User: Which surface does this nanobody cover on the DUF3846 domain-containing protein from Microbacterium sorbitolivorans?

Target: MIRGIVIPTAMEVPPRRFDASQPDAVRQAVGGLMEAIDLPKLGITMYVNESGFVERLPLNRRATWLLWQQVPSAWDRTYLVGDVALVGLTDDEGEDTSLPLVFEELVLGTHLLRVESRYEDNLSWWWNDETYDNYWEALRQAITKQALSPERCETRVAAAPTEATSPN

Starting nanobody: EVQLVESGGGLVQPGGSLRLSCTTSTSLSSFTTLGWYRQAPGKQRELVASIPPILDILYADSMKGRFTISRDNARNTVFLEMNNLTTEDTAVYYCNARRLLSGFGSEDYWGQGTQVTVSS

The two are predicted to dock like this:
């Protein structure tokens, strides 16, 4: 069993788990032949329909937000279309692996989340007291922060503590 | 050929208001992102406001609460309402629109710019 998730294009449809080890599972999830995009800082591979623009598939906002967070040069230059399948990075033999458990829990779990940021020359992560109960809203805020920062800014979505923190 | 034509610039006193317009030769729905940028003498062009297709409207920090970007799809027009202007807002203001190319990538279209001058 290779644990993956599918991100549908319709925002009201939540991501769903799928087993990427089943025959043609990824191809069926994306609706055709696929192209791989690695996001190594998250430890994941995104599969997209390689013919999605020709087939006029709808924009996938959530997958595009992931791309923009992880590949800043794609910001407002590259948009993903169609349903997108996420799995772990391929191993040394070229086989798919399961999603990292931390990523899976952030996306599908019930934790409060926060956006953490750091600038190129600083090793420390910063956050304010805003929290989110939805991974995609936190991600949207993260990429907005990256887009507006005058300096290179790296963001991540992380679990927020459930007890009262940061009195400010 | 895509054309963007700005209007509404001019001379205004500090504290004043101005509304810029940008009319496009094609439907606004043919673009992914619409926006306003500005360039003051001796400075780099900087973002003022943007309407991206899959995010909230973006404003540069110094423009929040003073400037408003909006669109009128029926008239193929993008607006920038500017309030509480200061001399630091003096610049040439440019309309920008982006359109996806086939496959990956995008193409930017720019207007010729409209001068805004804030002086007493």
């Amino acid at each position: 069993m290779i644990r993956g998730i599918v991100i549908p294009t319709a925002m009201e449809v939540p991501p769903r788990r799928f087993d990427a080890s089943q025959p043609d599972a990824v191809r069926q999830a994306v609706g055709g032949l696929m192209e791989a995009i690695d996001l190594p800082k998250l430890g994941i591979t995104m599969y997209v329909n390689e013919s999605g623009f020709v087939e006029r598939l709808p924009l996938n906002r959530r997958a595009t937000w992931l791309l923009w967070q992880q590949v800043p040069s794609a910001w407002d230059r590259t948009y993903l279309v169609g349903d997108v399948a996420l799995v772990g990075l391929t191993d040394d033999e070229g086989e798919d692996t399961s999603l990292p458990l931390v990523f899976e829990e952030l996306v599908l779990g019930t934790h409060l989340l926060r956006v953490e940021s750091r600038y190129e020359d600083n090793l420390s992560w910063w956050w304010n007291d805003e929290t989110y109960d939805n991974y995609w809203e936190a991600l949207r805020q993260a990429i907005t922060k990256q887009a507006l920062s005058p300096e290179r800014c790296e963001t991540r979505v992380a679990a927020a503590p459930t007890e009262a923190t940061s009195p400010n | 050929e895509v054309q963007l034509v700005e209007s509404g610039g001019g001379l205004v006193q500090p504290g004043g208001s101005l509304r810029l317009s940008c009319t496009t030769s094609t439907s606004l729905s043919s673009f992914t992102t619409l926006g306003w940028y500005r360039q003051a003498p001796g400075k780099q062009r900087e973002l003022v406001a943007s309407i991206p297709p899959i995010l909230d409207i973006l404003y540069a920090d110094s423009m929040k609460g003073r400037f408003t970007i909006s669109r009128d799809n029926a008239r193929n027009t993008v607006f920038l309402e500017m309030n509480n202007l200061t001399t630091e807002d003096t610049a040439v203001y440019y309309c920008n629109a982006r359109r996806l190319l086939s496959g990956f990538g995008s193409e930017d279209y720019w207007g010729q710019g409209t001068q805004v001058t804030v002086s007493s």

Advisor: It covers a patch of helices and neighboring loops, with both aromatic and charged side chains. All structures here are computed, as is every verdict on whether binding rises, falls or holds. Numbering runs sequentially along each chain, not by an antibody scheme.

User: In the binder, L55 nestles against target W65, W68, W75, R140 and I143, and L100 against target Y79. What's the binding outcome of L55->M with L100->K?

Advisor: A large predicted reduction, with no reliable placement on the target. Both leucines have largely hydrophobic surroundings, which may suit a flexible methionine or charged lysine less well.

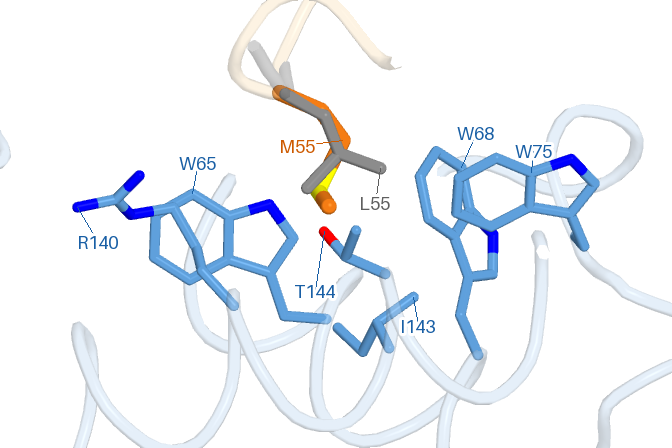
L55->M near target W65, W68 and W75, with the old side chain gray, the new one orange and target residues blue. Only one of the repeated predictions is pictured each time, with dashes for its possible hydrogen bonds; some don't hold up in repeat predictions, and the text doesn't count them.

User: Binder I54 lies against target R61, T64, W65, W68 and Y79, its backbone hydrogen-bonding to W65, while Y59 grazes target L148. Might the I54->V, Y59->K mutant be expected to bind more poorly?

Advisor: Yes, much poorer binding is expected, and no clear pose emerges. Valine may underfill the pocket, though the lysine could also be responsible.

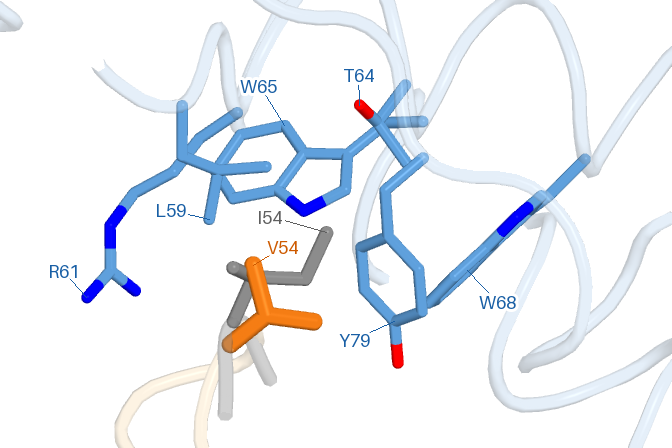
I54->V among target R61, T64, W65, W68 and Y79.

User: Binder F104 has no stable contact, and S106 hydrogen-bonds to target R77. Is binding gained or reduced with F104->Y and S106->Y?

Advisor: Sharply reduced, the prediction says, leaving the pose uncertain. A bulky ring may not fit where serine meets R77.

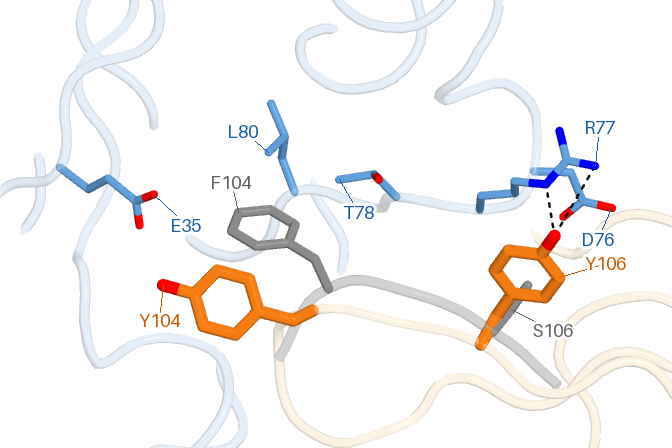
F104->Y and S106->Y near target E35, R77 and T78.

User: What comes of L100->I with S106->L, where the binder meets target Y79 and R77 respectively?

Advisor: A steep predicted drop, without a dependable pose. Leucine lacks serine's hydrogen-bonding hydroxyl, and isoleucine's branching may fit Y79 less well.

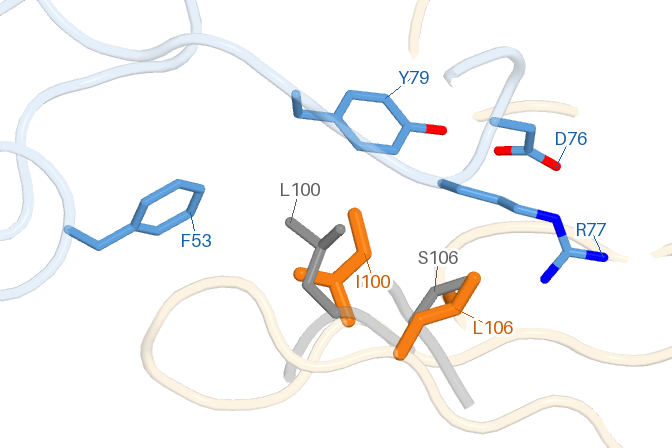
L100->I and S106->L near target Y79 and R77.

User: Binder L58 rests on target W75, and G105 shares a backbone hydrogen bond with target R77. Might L58->V with G105->S bind more poorly?

Advisor: Yes, it should bind far more poorly, and its placement is unresolved. Valine may be too short to reach W75, although serine's part is unknown.

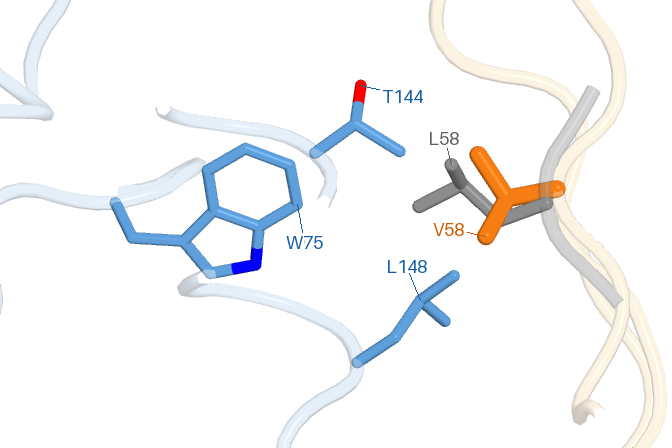
L58->V near target W75, with the mutant laid onto the earlier design's pose.

User: Binder I54 sits in its aromatic pocket, and R98 forms a salt bridge with target D76, close to target R77. Is binding gained or reduced with I54->F and R98->E?

Advisor: Greatly reduced in the model, which finds no convincing pose. Phenylalanine may crowd the pocket, and glutamate would likely repel D76.

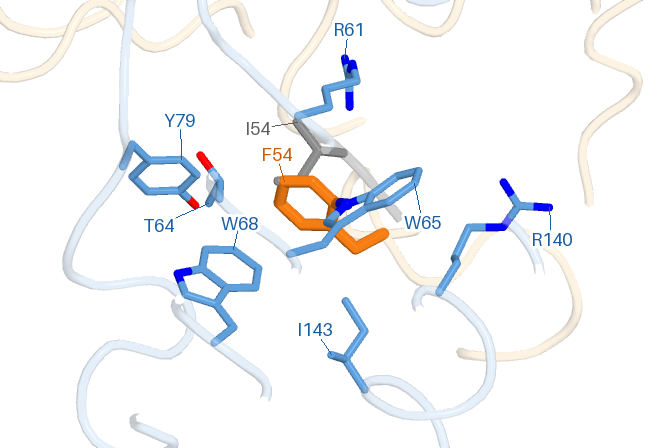
I54->F among target W65, W68 and Y79.

User: What's the outcome of I54->L, in that same pocket, with G103->M, where the binder only brushes target F53?

Advisor: A predicted improvement, making this the best design so far. L54 packs against target R61, T64, W68 and Y79, with backbone hydrogen bonds to R61 and W65. M103 reaches target L80, while binder L55 loses W68. Leucine's shape or methionine's added hydrophobic contact could explain the gain.

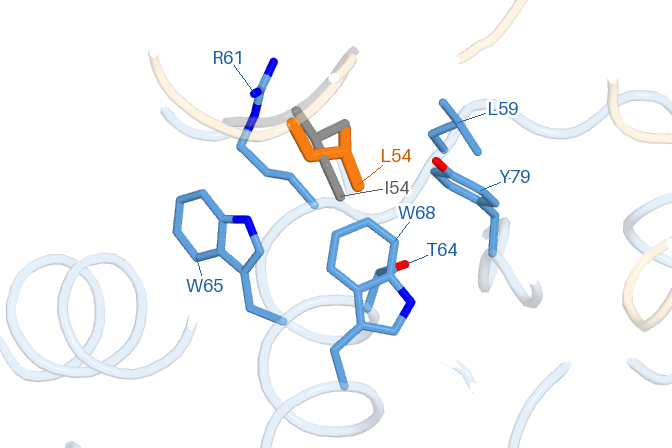
I54->L among target R61, T64, W65, W68 and Y79.

User: Building on that, binder L58 touches target W75 and L148, and Y59 skims L148. Might L58->V with Y59->W bind more poorly?

Advisor: Yes, far poorer binding is expected. V58 holds no steady contact, and W59 still only skims L148. Binder P53 shifts from target Y79 to W68, W75 and D76, binder L55 loses W75, and binder D108 loses its salt bridge to R77. Both V58 mutants fare badly, suggesting that leucine's reach matters.

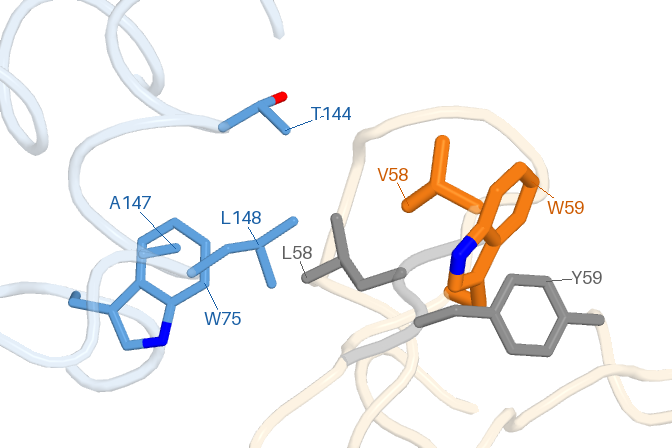
L58->V and Y59->W near target W75 and L148.

User: Binder T32 leans on target Y79, and S106 packs and hydrogen-bonds with target R77. Is binding gained or reduced with T32->E and S106->G?

Advisor: Heavily reduced, by prediction, with no trustworthy pose. Glutamate may bring negative charge too near target D76, and glycine gives up serine's side chain.

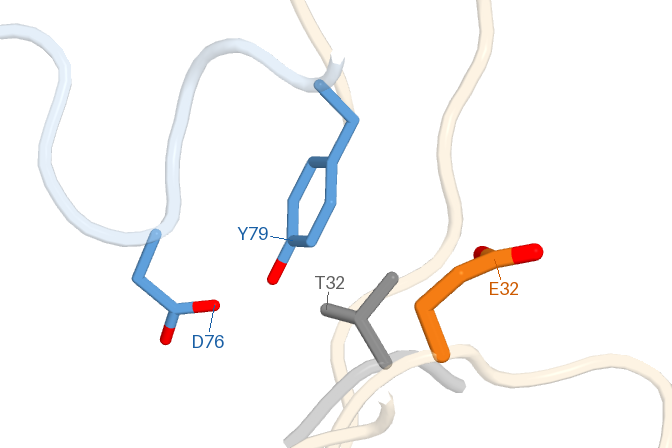
T32->E near target D76 and Y79.

User: Binder R98 pairs with target D76, and L100 lies against target F53 and Y79. What follows from R98->D with L100->Y?

Advisor: A large computed loss, and no settled pose. Like glutamate, aspartate probably repels D76, while tyrosine may be too bulky.

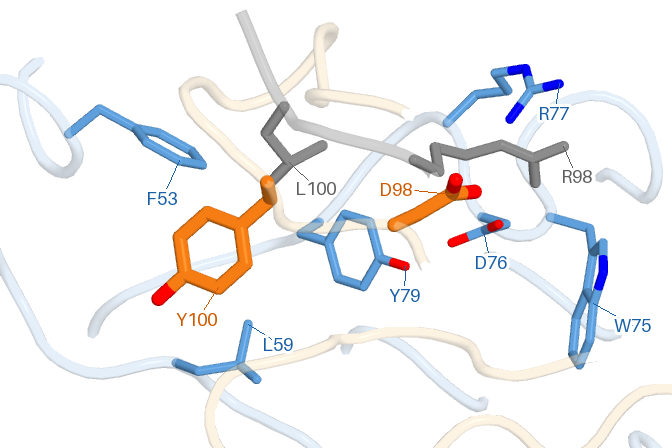
R98->D and L100->Y near target D76, F53 and Y79.

User: Binder T33 packs and hydrogen-bonds with target D76, and S102 grazes target F53. Might T33->S with S102->D bind more poorly?

Advisor: Yes, it should bind much more poorly. S33 keeps the hydrogen bond but loses the packing, and D102 presses on F53. The missing methyl or a carboxylate against an aromatic ring might be costly.

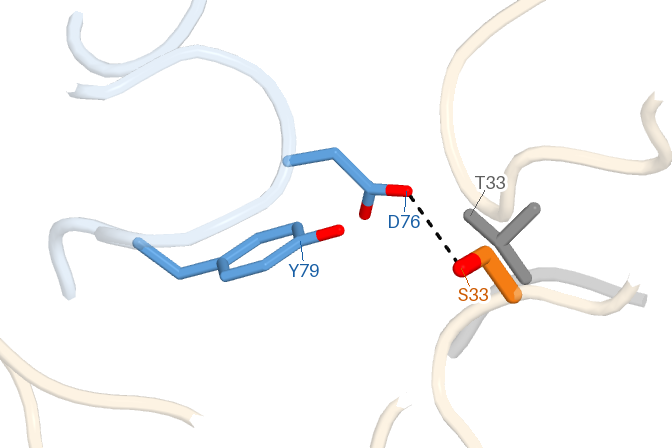
T33->S beside target D76 and Y79.

User: Binder F104 now rests on target T78, and D108 forms a salt bridge with target R77. Is binding gained or reduced with F104->Y and D108->Y?

Advisor: Reduced, according to the model. Y104 touches target T78 and E35, hydrogen-bonding to E35, and Y108 packs and hydrogen-bonds with R77. Binder R98 no longer sits near R77's like charge. These changes apparently fail to repay the lost salt bridge.

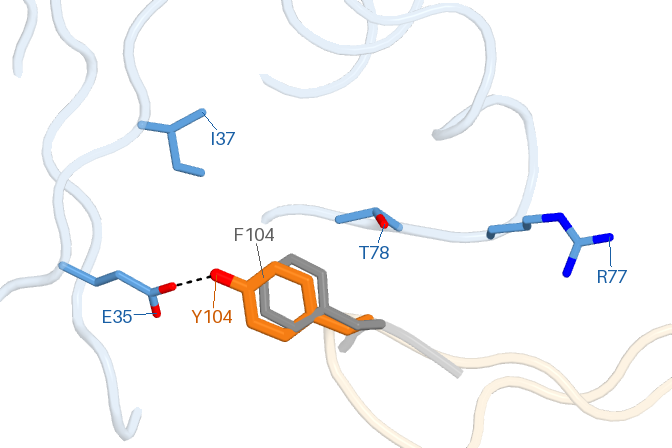
F104->Y near target E35, I37 and T78.

User: Binder S102 and G105 now only brush target F53 and R77, respectively. What's the outcome of S102->T with G105->K?

Advisor: A predicted improvement, so both substitutions join the best design so far. T102 and K105 touch the same residues just as lightly, so the contacts don't explain the gain.

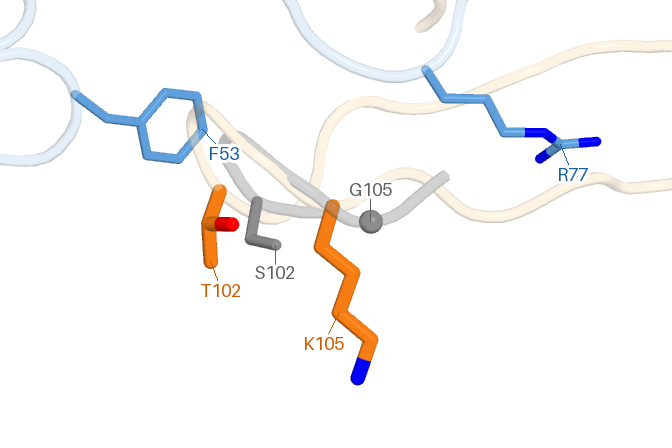
S102->T and G105->K near target F53 and R77.

User: From there, binder T102 skims target F53, and F104 lies across target E35, I37 and T78. Might T102->L with F104->V bind more poorly?

Advisor: Yes, far poorer binding is expected, with no credible pose. Valine probably cannot cover the surface that the ring does, though leucine may contribute.

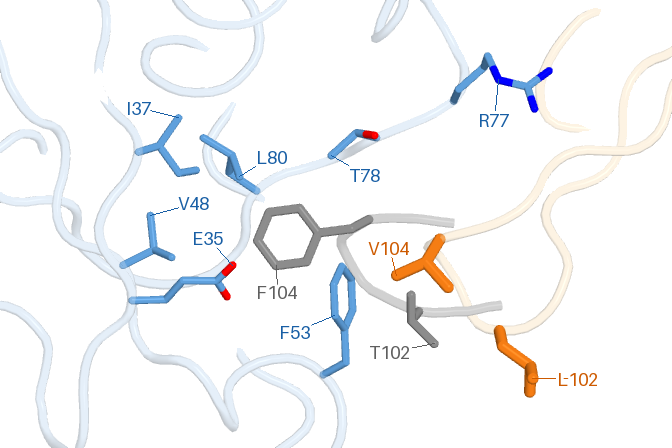
T102->L and F104->V near target F53, E35, I37 and T78.

User: Binder L101 and K105 have only glancing contact with target F53 and R77. Is binding gained or reduced with L101->I and K105->D?

Advisor: Neither; it's predicted to stay about the same, and the best design so far stands. Both contacts remain marginal, while binder F104 gains a backbone hydrogen bond to target T78. Charge at 105 seems to matter little.

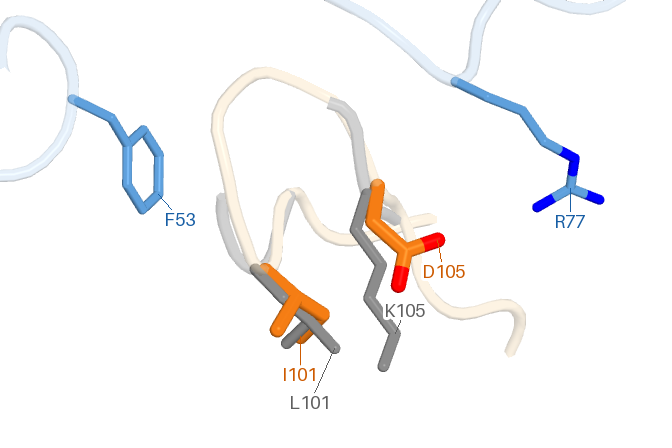
L101->I and K105->D near target F53 and R77.

User: Binder L101 grazes target F53, and D108 pairs with target R77. What comes of L101->A with D108->L?

Advisor: A large predicted reduction. A101 still grazes F53, but L108 has no lasting contact. Binder L58 gains target L148, while F104 loses target I37 and S106 its packing on R77. As with tyrosine at 108, the missing salt bridge is a plausible cause.

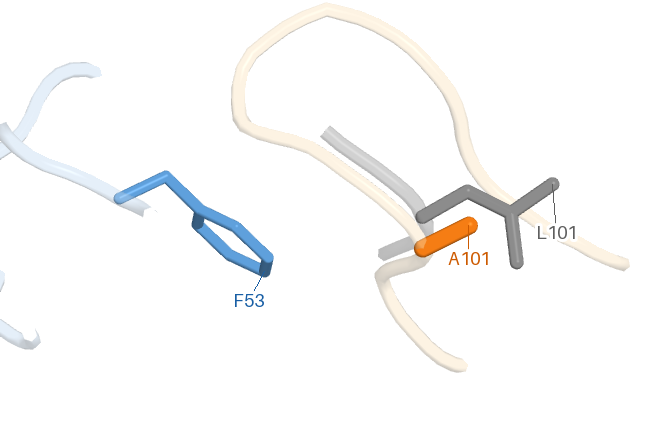
L101->A beside target F53.

User: Which design comes out best overall, and what does this target want?

Advisor: The one carrying I54->L, S102->T, G103->M and G105->K: EVQLVESGGGLVQPGGSLRLSCTTSTSLSSFTTLGWYRQAPGKQRELVASIPPLLDILYADSMKGRFTISRDNARNTVFLEMNNLTTEDTAVYYCNARRLLTMFKSEDYWGQGTQVTVSS

It is predicted to bind far better than the starting nanobody, with moderate confidence in the interface.

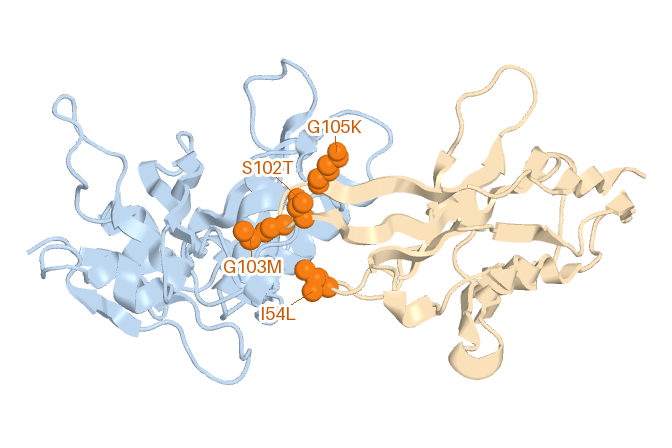
The whole final complex, target pale blue and binder pale orange, with side chains that differ from the start as orange spheres.

The predictions favor leucines at binder 54, 55 and 58 in CDR2, against the face formed by target W65, W68, W75 and Y79. In CDR3 they favor hydrophobic side chains: L100 on target F53 and Y79, M103 on L80 and V81, and F104 on E35, I37 and T78.

Complementary charges complete the interface, with binder R98 facing target D76, D108 facing R77, and the untested D56 facing R140. Small hydroxyl-bearing residues suit binder 33 and 106, with threonine against D76 and serine against R77.

The predictions argue against acids at 98, uncharged residues at 108, valine at 54, 58 or 104, an aromatic at 54, and replacing S106. Because every mutant pairs substitutions, these single-position preferences remain inferences.